Interviewer: What surface of the target does this binder cover?

Designer: Mostly beta strands, plus a short stretch of loop, on a thioesterase superfamily protein from Megamonas hypermegale. The binder is a nanobody. All structures and binding changes here are computed predictions, not observations.

Interviewer: The target sequence is: MIKELKTGIIGVAKTIVNEQNTAKAMKSGTLDVFATPCMCALMEEASCSCINAYLDEGCGTVGISLNITHDRPSAIGDEIVATATLIKIEGRKLTFEVQAKDDDKIIGKGTHERFIINNEKFMAKLNK

The starting nanobody is: EVQLVESGGGLVQPGRSLTLSCAASGFTVSESSMGWYRQAPGKQRELVAAILIVSTVYADSVKGRFTISRDNAKNSIYLQMNSLRPEDTALYYCAKYDFESPDIGELSAVAYWGQGTQVTVSS

The two are predicted to dock like this:
């Protein structure tokens, strides 16, 4: 049975801070702390996992905006958990609240928008 | 120890307003997603409103009439209920999430419940 897409559904994604996802490694800073772009990527992963099972075969989503703050640093070895909650549906446009935690403390938060697309049609337009 | 204590319920006439309060202890309200649920006699407990870190979500039946809010200094959340109707009669529960369920509409999303405060809307 296919579940209907509705507000309130939740997606989760997790990562461990390591030498590959630090600001130093990502060239988004000079320190061995969890990189802001990697937190953003994790938030997007959580958003995708939130709605993936609700999409028709051959459909996906593309990200169109992120409006977030990264408020606390995280050290190598920390587990980061991103949570995305679907808060608004406007046709094919989906709006999520995204948040990230380290040891149960919020390290970042904000909103994220994605658009539902047909994968083949989307890629065909890109390749022309 | 996490505790949630609701207050502010009572008997009111249709069209009037009430404010429910939930005082929290054992955690910081500003760092937590929380909500209000209600259970009418003979019905299942249902989501009324949720306050996330930056967003709010409302049940369709209360949009435009109810407002959830947070007061970090008092470590509390509130539910402002305007234009009350007889169908709003229910036991109202404060809730704290820990996001171990895939849907805030499901009761399993709630880690901690208050004991509830009764709202009765009647002539």
């Amino acid at each position: 049975m296919i579940k209907e897409l509705k507000t309130g559904i939740i997606g989760v994604a997790k990562t461990i801070v390591n030498e590959q996802n630090t600001a130093k490694a990502m060239k988004s800073g000079t320190l061995d702390v969890f990189a802001t772009p990697c937190m953003c990527a994790l938030m997007e992963e959580a958003s995708c996992s939130c709605i993936n099972a609700y999409l028709d075969e051959g459909c996906g989503t593309v990200g169109i905006s992120l409006n977030i703050t990264h408020d606390r640093p995280s050290a190598i070895g920390d587990e980061i958990v991103a949570t995305a909650t679907l808060i608004k549906i406007e046709g094919r446009k989906l709006t999520f609240e995204v948040q990230a935690k380290d040891d149960d403390k919020i390290i970042g938060k904000g909103t994220h928008e994605r658009f539902i697309i047909n994968n083949e049609k989307f890629m065909a337009k890109l390749n022309k | 120890e996490v505790q949630l204590v609701e207050s502010g319920g009572g008997l009111v006439q249709p069209g009037r307003s009430l404010t429910l309060s939930c005082a929290a202890s054992g955690f910081t309200v500003s760092e937590s997603s929380m909500g209000w649920y209600r259970q009418a006699p003979g019905k299942q407990r249902e989501l009324v409103a949720a306050i996330l870190i930056v967003s709010t979500v409302y049940a369709d039946s209360v949009k435009g009439r109810f407002t959830i809010s947070r007061d970090n200094a008092k470590n509390s959340i509130y539910l402002q209920m305007n234009s009350l109707r007889p169908e709003d009669t229910a036991l109202y529960y404060c809730a704290k999430y820990d996001f171990e369920s895939p849907d805030i509409g499901e009761l399993s999303a709630v880690a901690y419940w208050g004991q509830g405060t009764q709202v009765t809307v009647s002539s």

Numbering runs sequentially along each chain, with no antibody scheme. How do they meet?

Designer: The binder's CDR2 gathers around target E97, CDR3 pairs its backbone with target G8 and I10, and CDR1 reaches target R72. Each mutant is built on the running best and compared with it.

Interviewer: Is L52R+V54I something I'd regret ordering?

Designer: Probably; predicted binding gets far worse. Binder L52 rests against target T85 and E97, and V54 against target E97, K109 and G110. The mutant has no reliable pose. Larger side chains may crowd this patch, but neither mutation can be blamed individually.

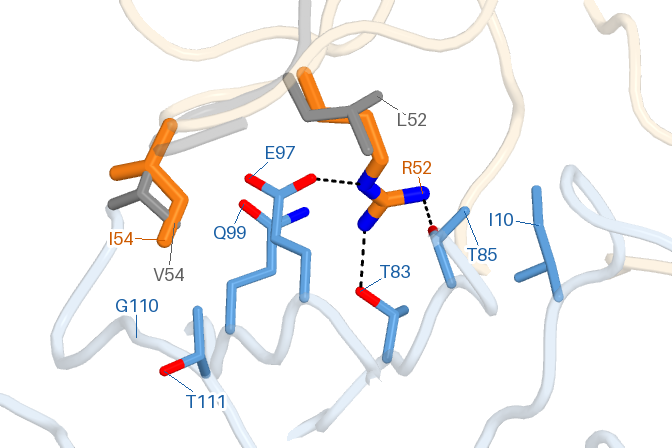
L52R+V54I near target T85, E97 and G110, with old side chains gray, new ones orange and target residues blue. Dashes in these pictures mark polar contacts in a single prediction; the text goes by what most predictions agree on, which may be fewer bonds.

Interviewer: Tell me whether E31P+L52P gains or loses affinity.

Designer: It loses a great deal of predicted affinity. Binder E31 forms a salt bridge with target R72 and a hydrogen bond to the target's I106 backbone. The mutant's placement is uncertain, but proline removes that charge and could distort both loops.

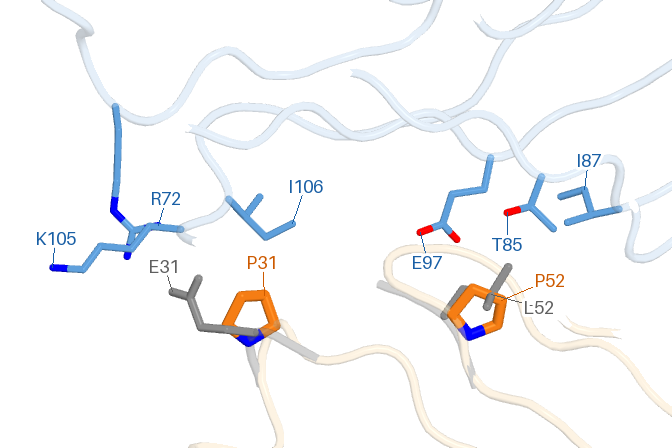
E31P+L52P laid onto the earlier pose, near target R72, T85 and E97.

Interviewer: Would E31F+S55R hurt the binder's grip?

Designer: Yes, it is expected to weaken binding severely. Phenylalanine cannot keep the salt bridge to target R72. Binder S55 sits against target I87 and hydrogen-bonds to target E97, where arginine may be too long despite its complementary charge. No dependable pose confirms that.

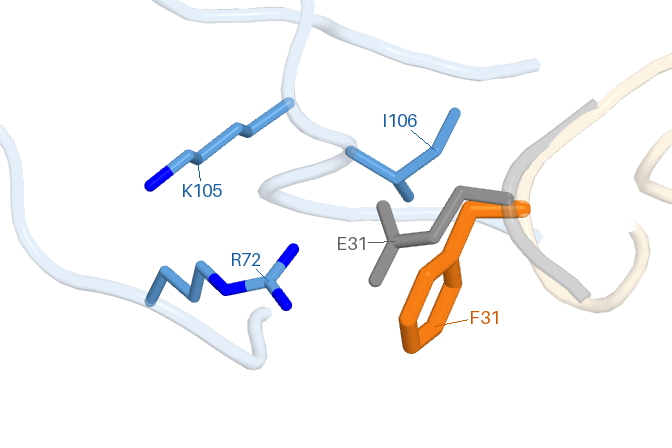
E31F laid onto the earlier pose, beside target R72 and I106.

Interviewer: Would I regret ordering I53Y+P102V?

Designer: Probably; modelled binding gets worse. Binder I53 lies against target I106 and K109, while P102 shares a backbone hydrogen bond with target I10. The new contacts are uncertain. Tyrosine may fit poorly, or CDR3 may miss proline's rigidity.

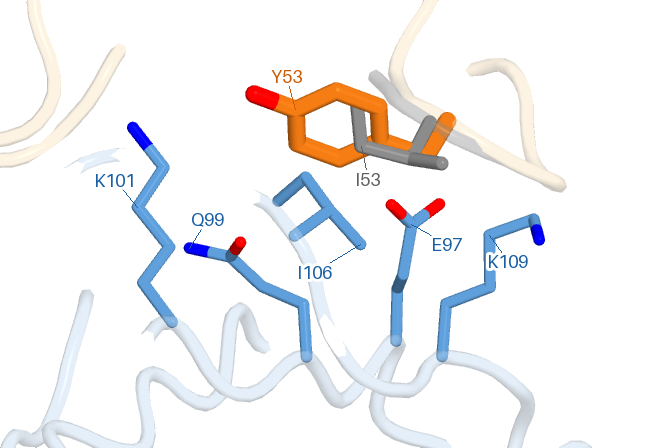
I53Y among target E97, I106 and K109.

Interviewer: Does I53D+P102W gain or lose affinity?

Designer: It loses heavily in the prediction. Without a trustworthy pose I can only infer why: aspartate replaces a hydrophobic contact with a negative charge near target E97, and tryptophan adds bulk where CDR3 meets the target backbone.

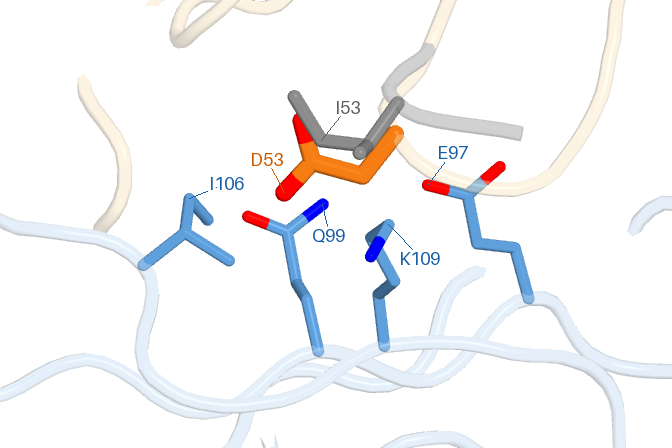
I53D laid onto the earlier pose, near target E97, I106 and K109.

Interviewer: Would S55G+I104L loosen the grip?

Designer: Yes, predicted binding weakens. Glycine removes the binder's serine hydroxyl beside target E97. Binder I104 nestles against target G8 and I10, and leucine's different branching may suit that spot less well. The mutant cannot be placed with confidence, so either could matter.

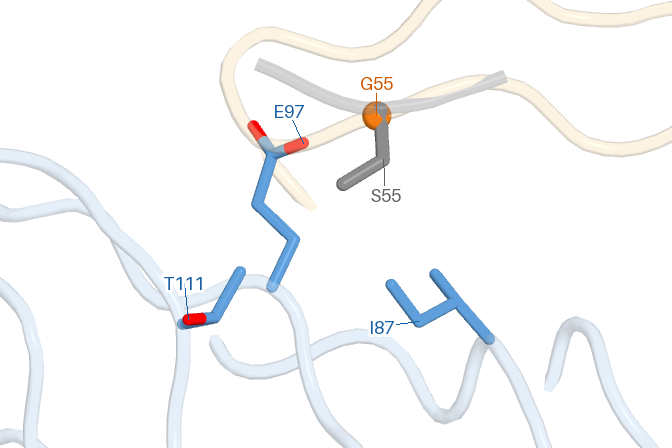
S55G laid onto the earlier pose, by target I87 and E97.

Interviewer: Is V54I+G105N an order I'd regret?

Designer: No, it improves predicted binding and becomes the running best. Binder I54 keeps valine's contacts, including the backbone hydrogen bond to target E97. Where G105 has no lasting contact, N105 leans on target K6 and hydrogen-bonds to the target's T7 backbone. That added anchor is a plausible cause, though isoleucine may contribute.

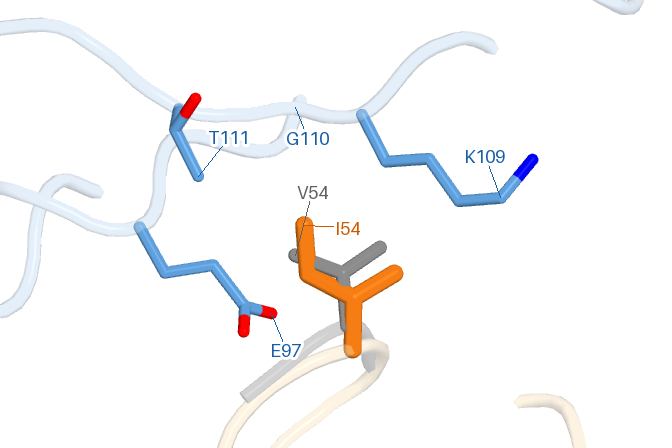
V54I beside target E97, K109 and G110.

Interviewer: Tell me which way affinity goes with S101T+N105D.

Designer: It is predicted to fall. Binder position 101 merely grazes the target either way, but D105 loses asparagine's hold on target K6 and T7. The binder shifts, gaining a hydrogen bond to target Q99 while losing others to target I10 and I106, along with the salt bridge to K6. Aspartate's side chain cannot donate a hydrogen bond, which may matter here.

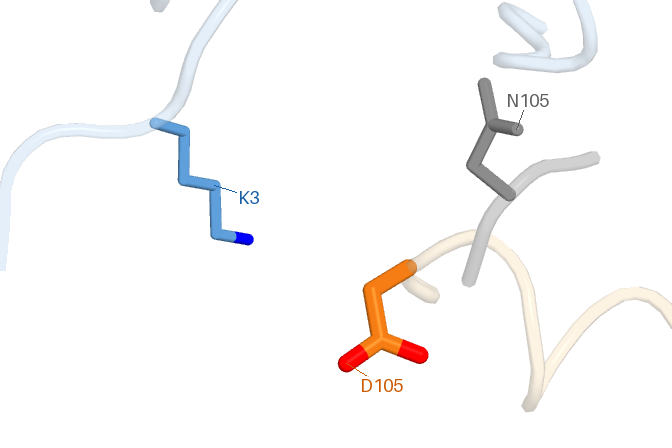
N105D near target K3, with the old binder laid onto the new pose.

Interviewer: Would D103N+N105L hurt the grip?

Designer: Yes, computed binding weakens. Binder D103 pairs with target K6 and touches I9, whereas neutral N103 only skims the surface. Binder L105 still meets target K6 but lacks the hydrogen bond to T7, and binder I104 loses its packing against target I10. The polar links at this edge seem useful.

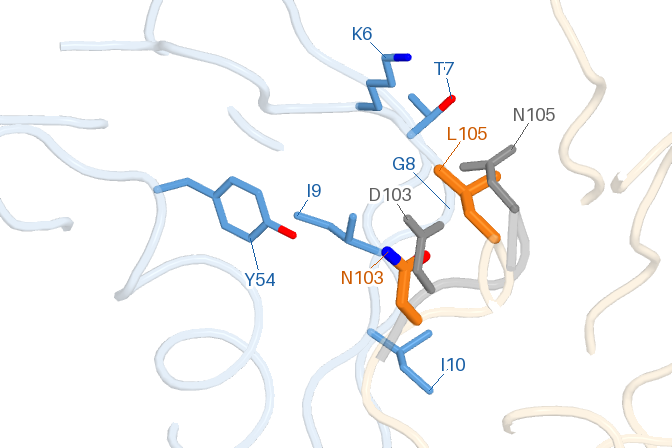
D103N+N105L along target K6, T7, I9 and I10.

Interviewer: Would ordering S32N+S33F be a mistake, binding-wise?

Designer: No, modelled binding improves, making this the running best. The serines hardly engage the target. Now binder N32 hydrogen-bonds to target K101, and the F33 ring covers target I10 and Q99. Binder E31 and I53 also gain contacts, although F99 leaves target I10. Longer side chains apparently let CDR1 reach more surface.

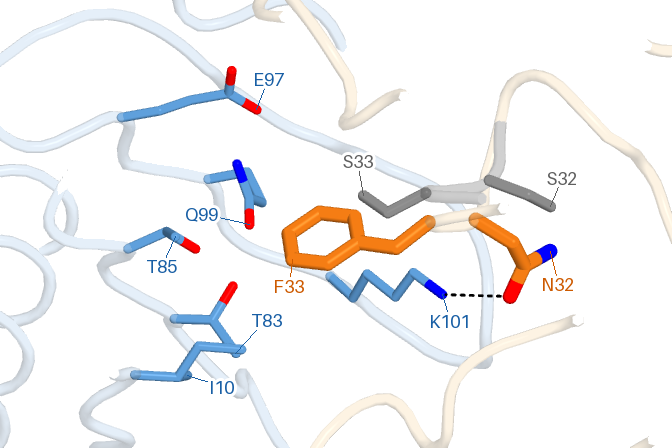
S32N+S33F near target I10, Q99 and K101.

Interviewer: Does F99L+S101N gain or lose affinity?

Designer: Neither; predicted affinity is about the same, and the running best stays. Binder F99 lies against target V81, T83 and K101, while leucine only brushes target I10 and T83. Binder position 101 remains peripheral. Binder N32, F33 and E100 lose contacts too, so the contacts don't explain the steady result.

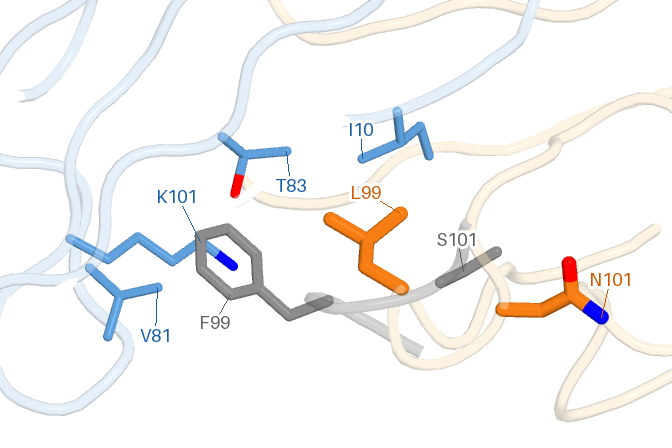
F99L+S101N by target I10, V81, T83 and K101.

Interviewer: Would L52D+P102I weaken the binder's hold?

Designer: Yes, by a large predicted margin, and no convincing pose emerges. Aspartate would replace leucine's packing with a like charge beside target E97. Isoleucine might also disturb the backbone pairing with target I10.

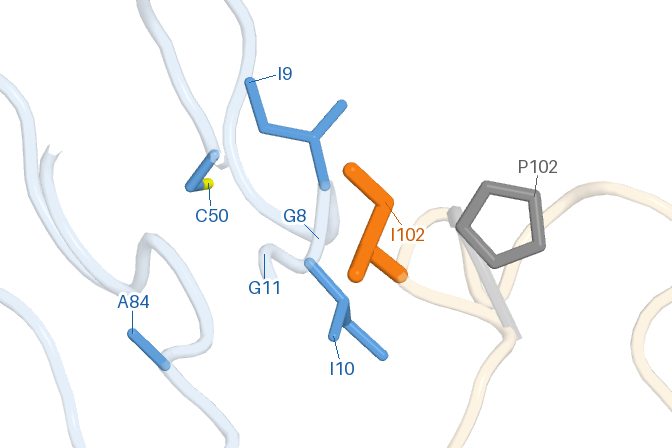
P102I laid onto the earlier pose, near target G8, I9 and I10.

Interviewer: Is Y97I+F99D something I'd regret ordering?

Designer: No, predicted binding improves greatly, and it becomes the running best. Binder position 97 has no stable target contact before or after. Binder D99 trades phenylalanine's packing for a hydrogen bond to target Q99 and a salt bridge with target K101. Binder V57 also settles against target I87, while E31 loses its polar links. Matching the lysine's charge probably helps, though an indirect effect of Y97I remains possible.

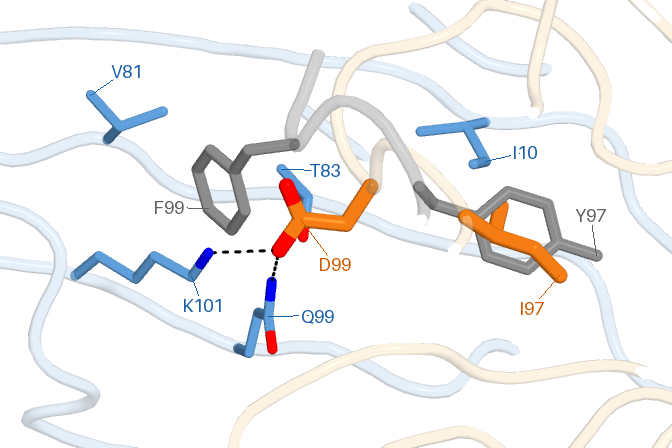
Y97I+F99D with target T83, Q99 and K101.

Interviewer: Tell me whether I54Y+V57L gains or loses affinity.

Designer: It loses affinity in the model. Binder Y54 keeps its contacts with target E97 and G110 but gives up K109, while L57 meets target I87 as valine does. The ring may fit less well than isoleucine, but binder E31 and F33 gain contacts, so that explanation is incomplete.

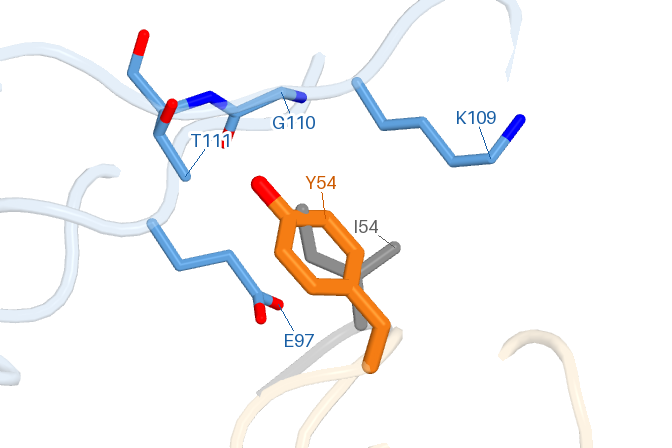
I54Y beside target E97, K109 and G110.

Interviewer: Would I53W+D99T hurt the grip?

Designer: Yes, expected binding drops sharply. Binder W53 keeps isoleucine's contacts and adds target Q99 and K109. However, T99 loses aspartate's bonds to target Q99 and K101, and binder E100 lets go of target V12 and K14. The added packing apparently cannot offset the lost salt bridges, and tryptophan's bulk may itself interfere.

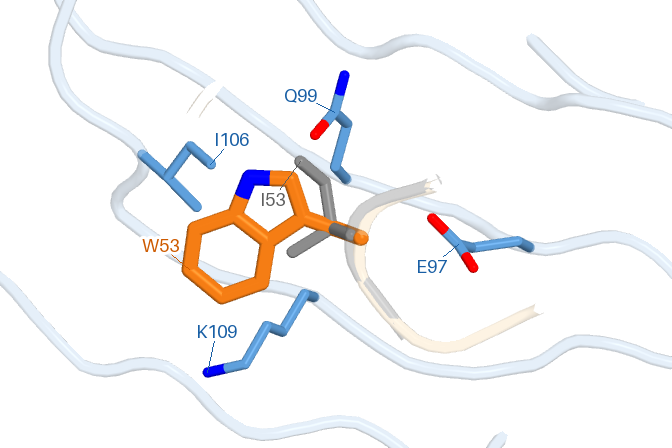
I53W among target Q99, I106 and K109.

Interviewer: Would I regret D99T+N105T?

Designer: Probably; predicted binding gets worse. Binder T99 again lacks the bonds to target Q99 and K101. Binder T105 hydrogen-bonds to target K6 instead of the T7 backbone, and binder V57 leaves target I87. Both mutants carrying D99T decline, which suggests the aspartate matters without isolating it.

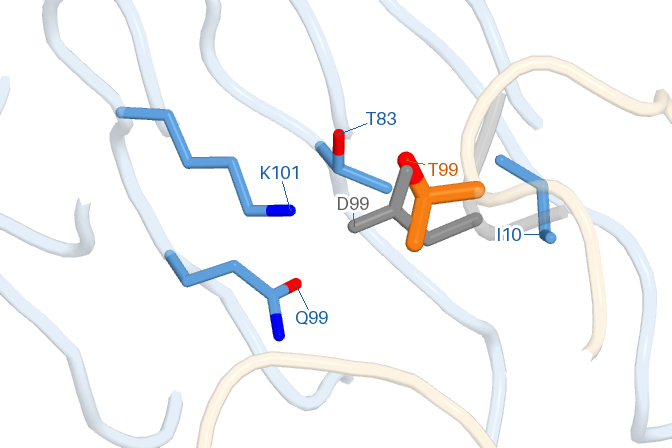
D99T near target T83, Q99 and K101.

Interviewer: Which design ranks highest overall?

Designer: The one carrying S32N+S33F+V54I+Y97I+F99D+G105N. It is predicted to bind far better than the start, with a confidently modelled interface.

Its sequence is: EVQLVESGGGLVQPGRSLTLSCAASGFTVSENFMGWYRQAPGKQRELVAAILIISTVYADSVKGRFTISRDNAKNSIYLQMNSLRPEDTALYYCAKIDDESPDINELSAVAYWGQGTQVTVSS

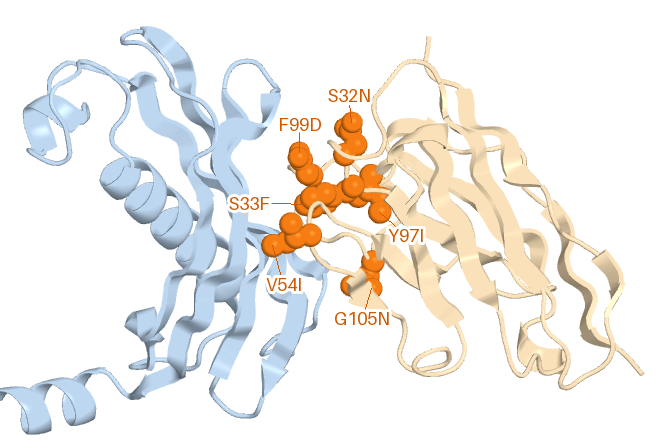
The whole final complex, with the target pale blue, the binder pale orange and side chains that differ from the start as orange spheres.

Interviewer: What does this target want from a binder?

Designer: The mutations all come in pairs, so preferences at single positions are inferences. The predictions favor a CDR2 whose backbone hydrogen-bonds to target E97, with aliphatic side chains at binder 52, 53, 54 and 57 and a small hydroxyl at 55. In CDR1 they favor N32 with F33, though their contacts don't all persist in the final design.

In CDR3 they favor acids facing lysines: binder D99, E100 and D103 against target K101, K14 and K6, respectively. Binder P102 and I104 pair with the target backbone at I10 and G8, and an amide at binder 105 reaches the backbone of target T7.

They disfavor mutants with charge or proline at binder 52, aspartate at 53, aromatic rings at 53 or 54, or replacements for S55 or P102. Acids appear useful only where they meet a partner, so the predictions argue against putting them beside target E97 or in place of binder N105.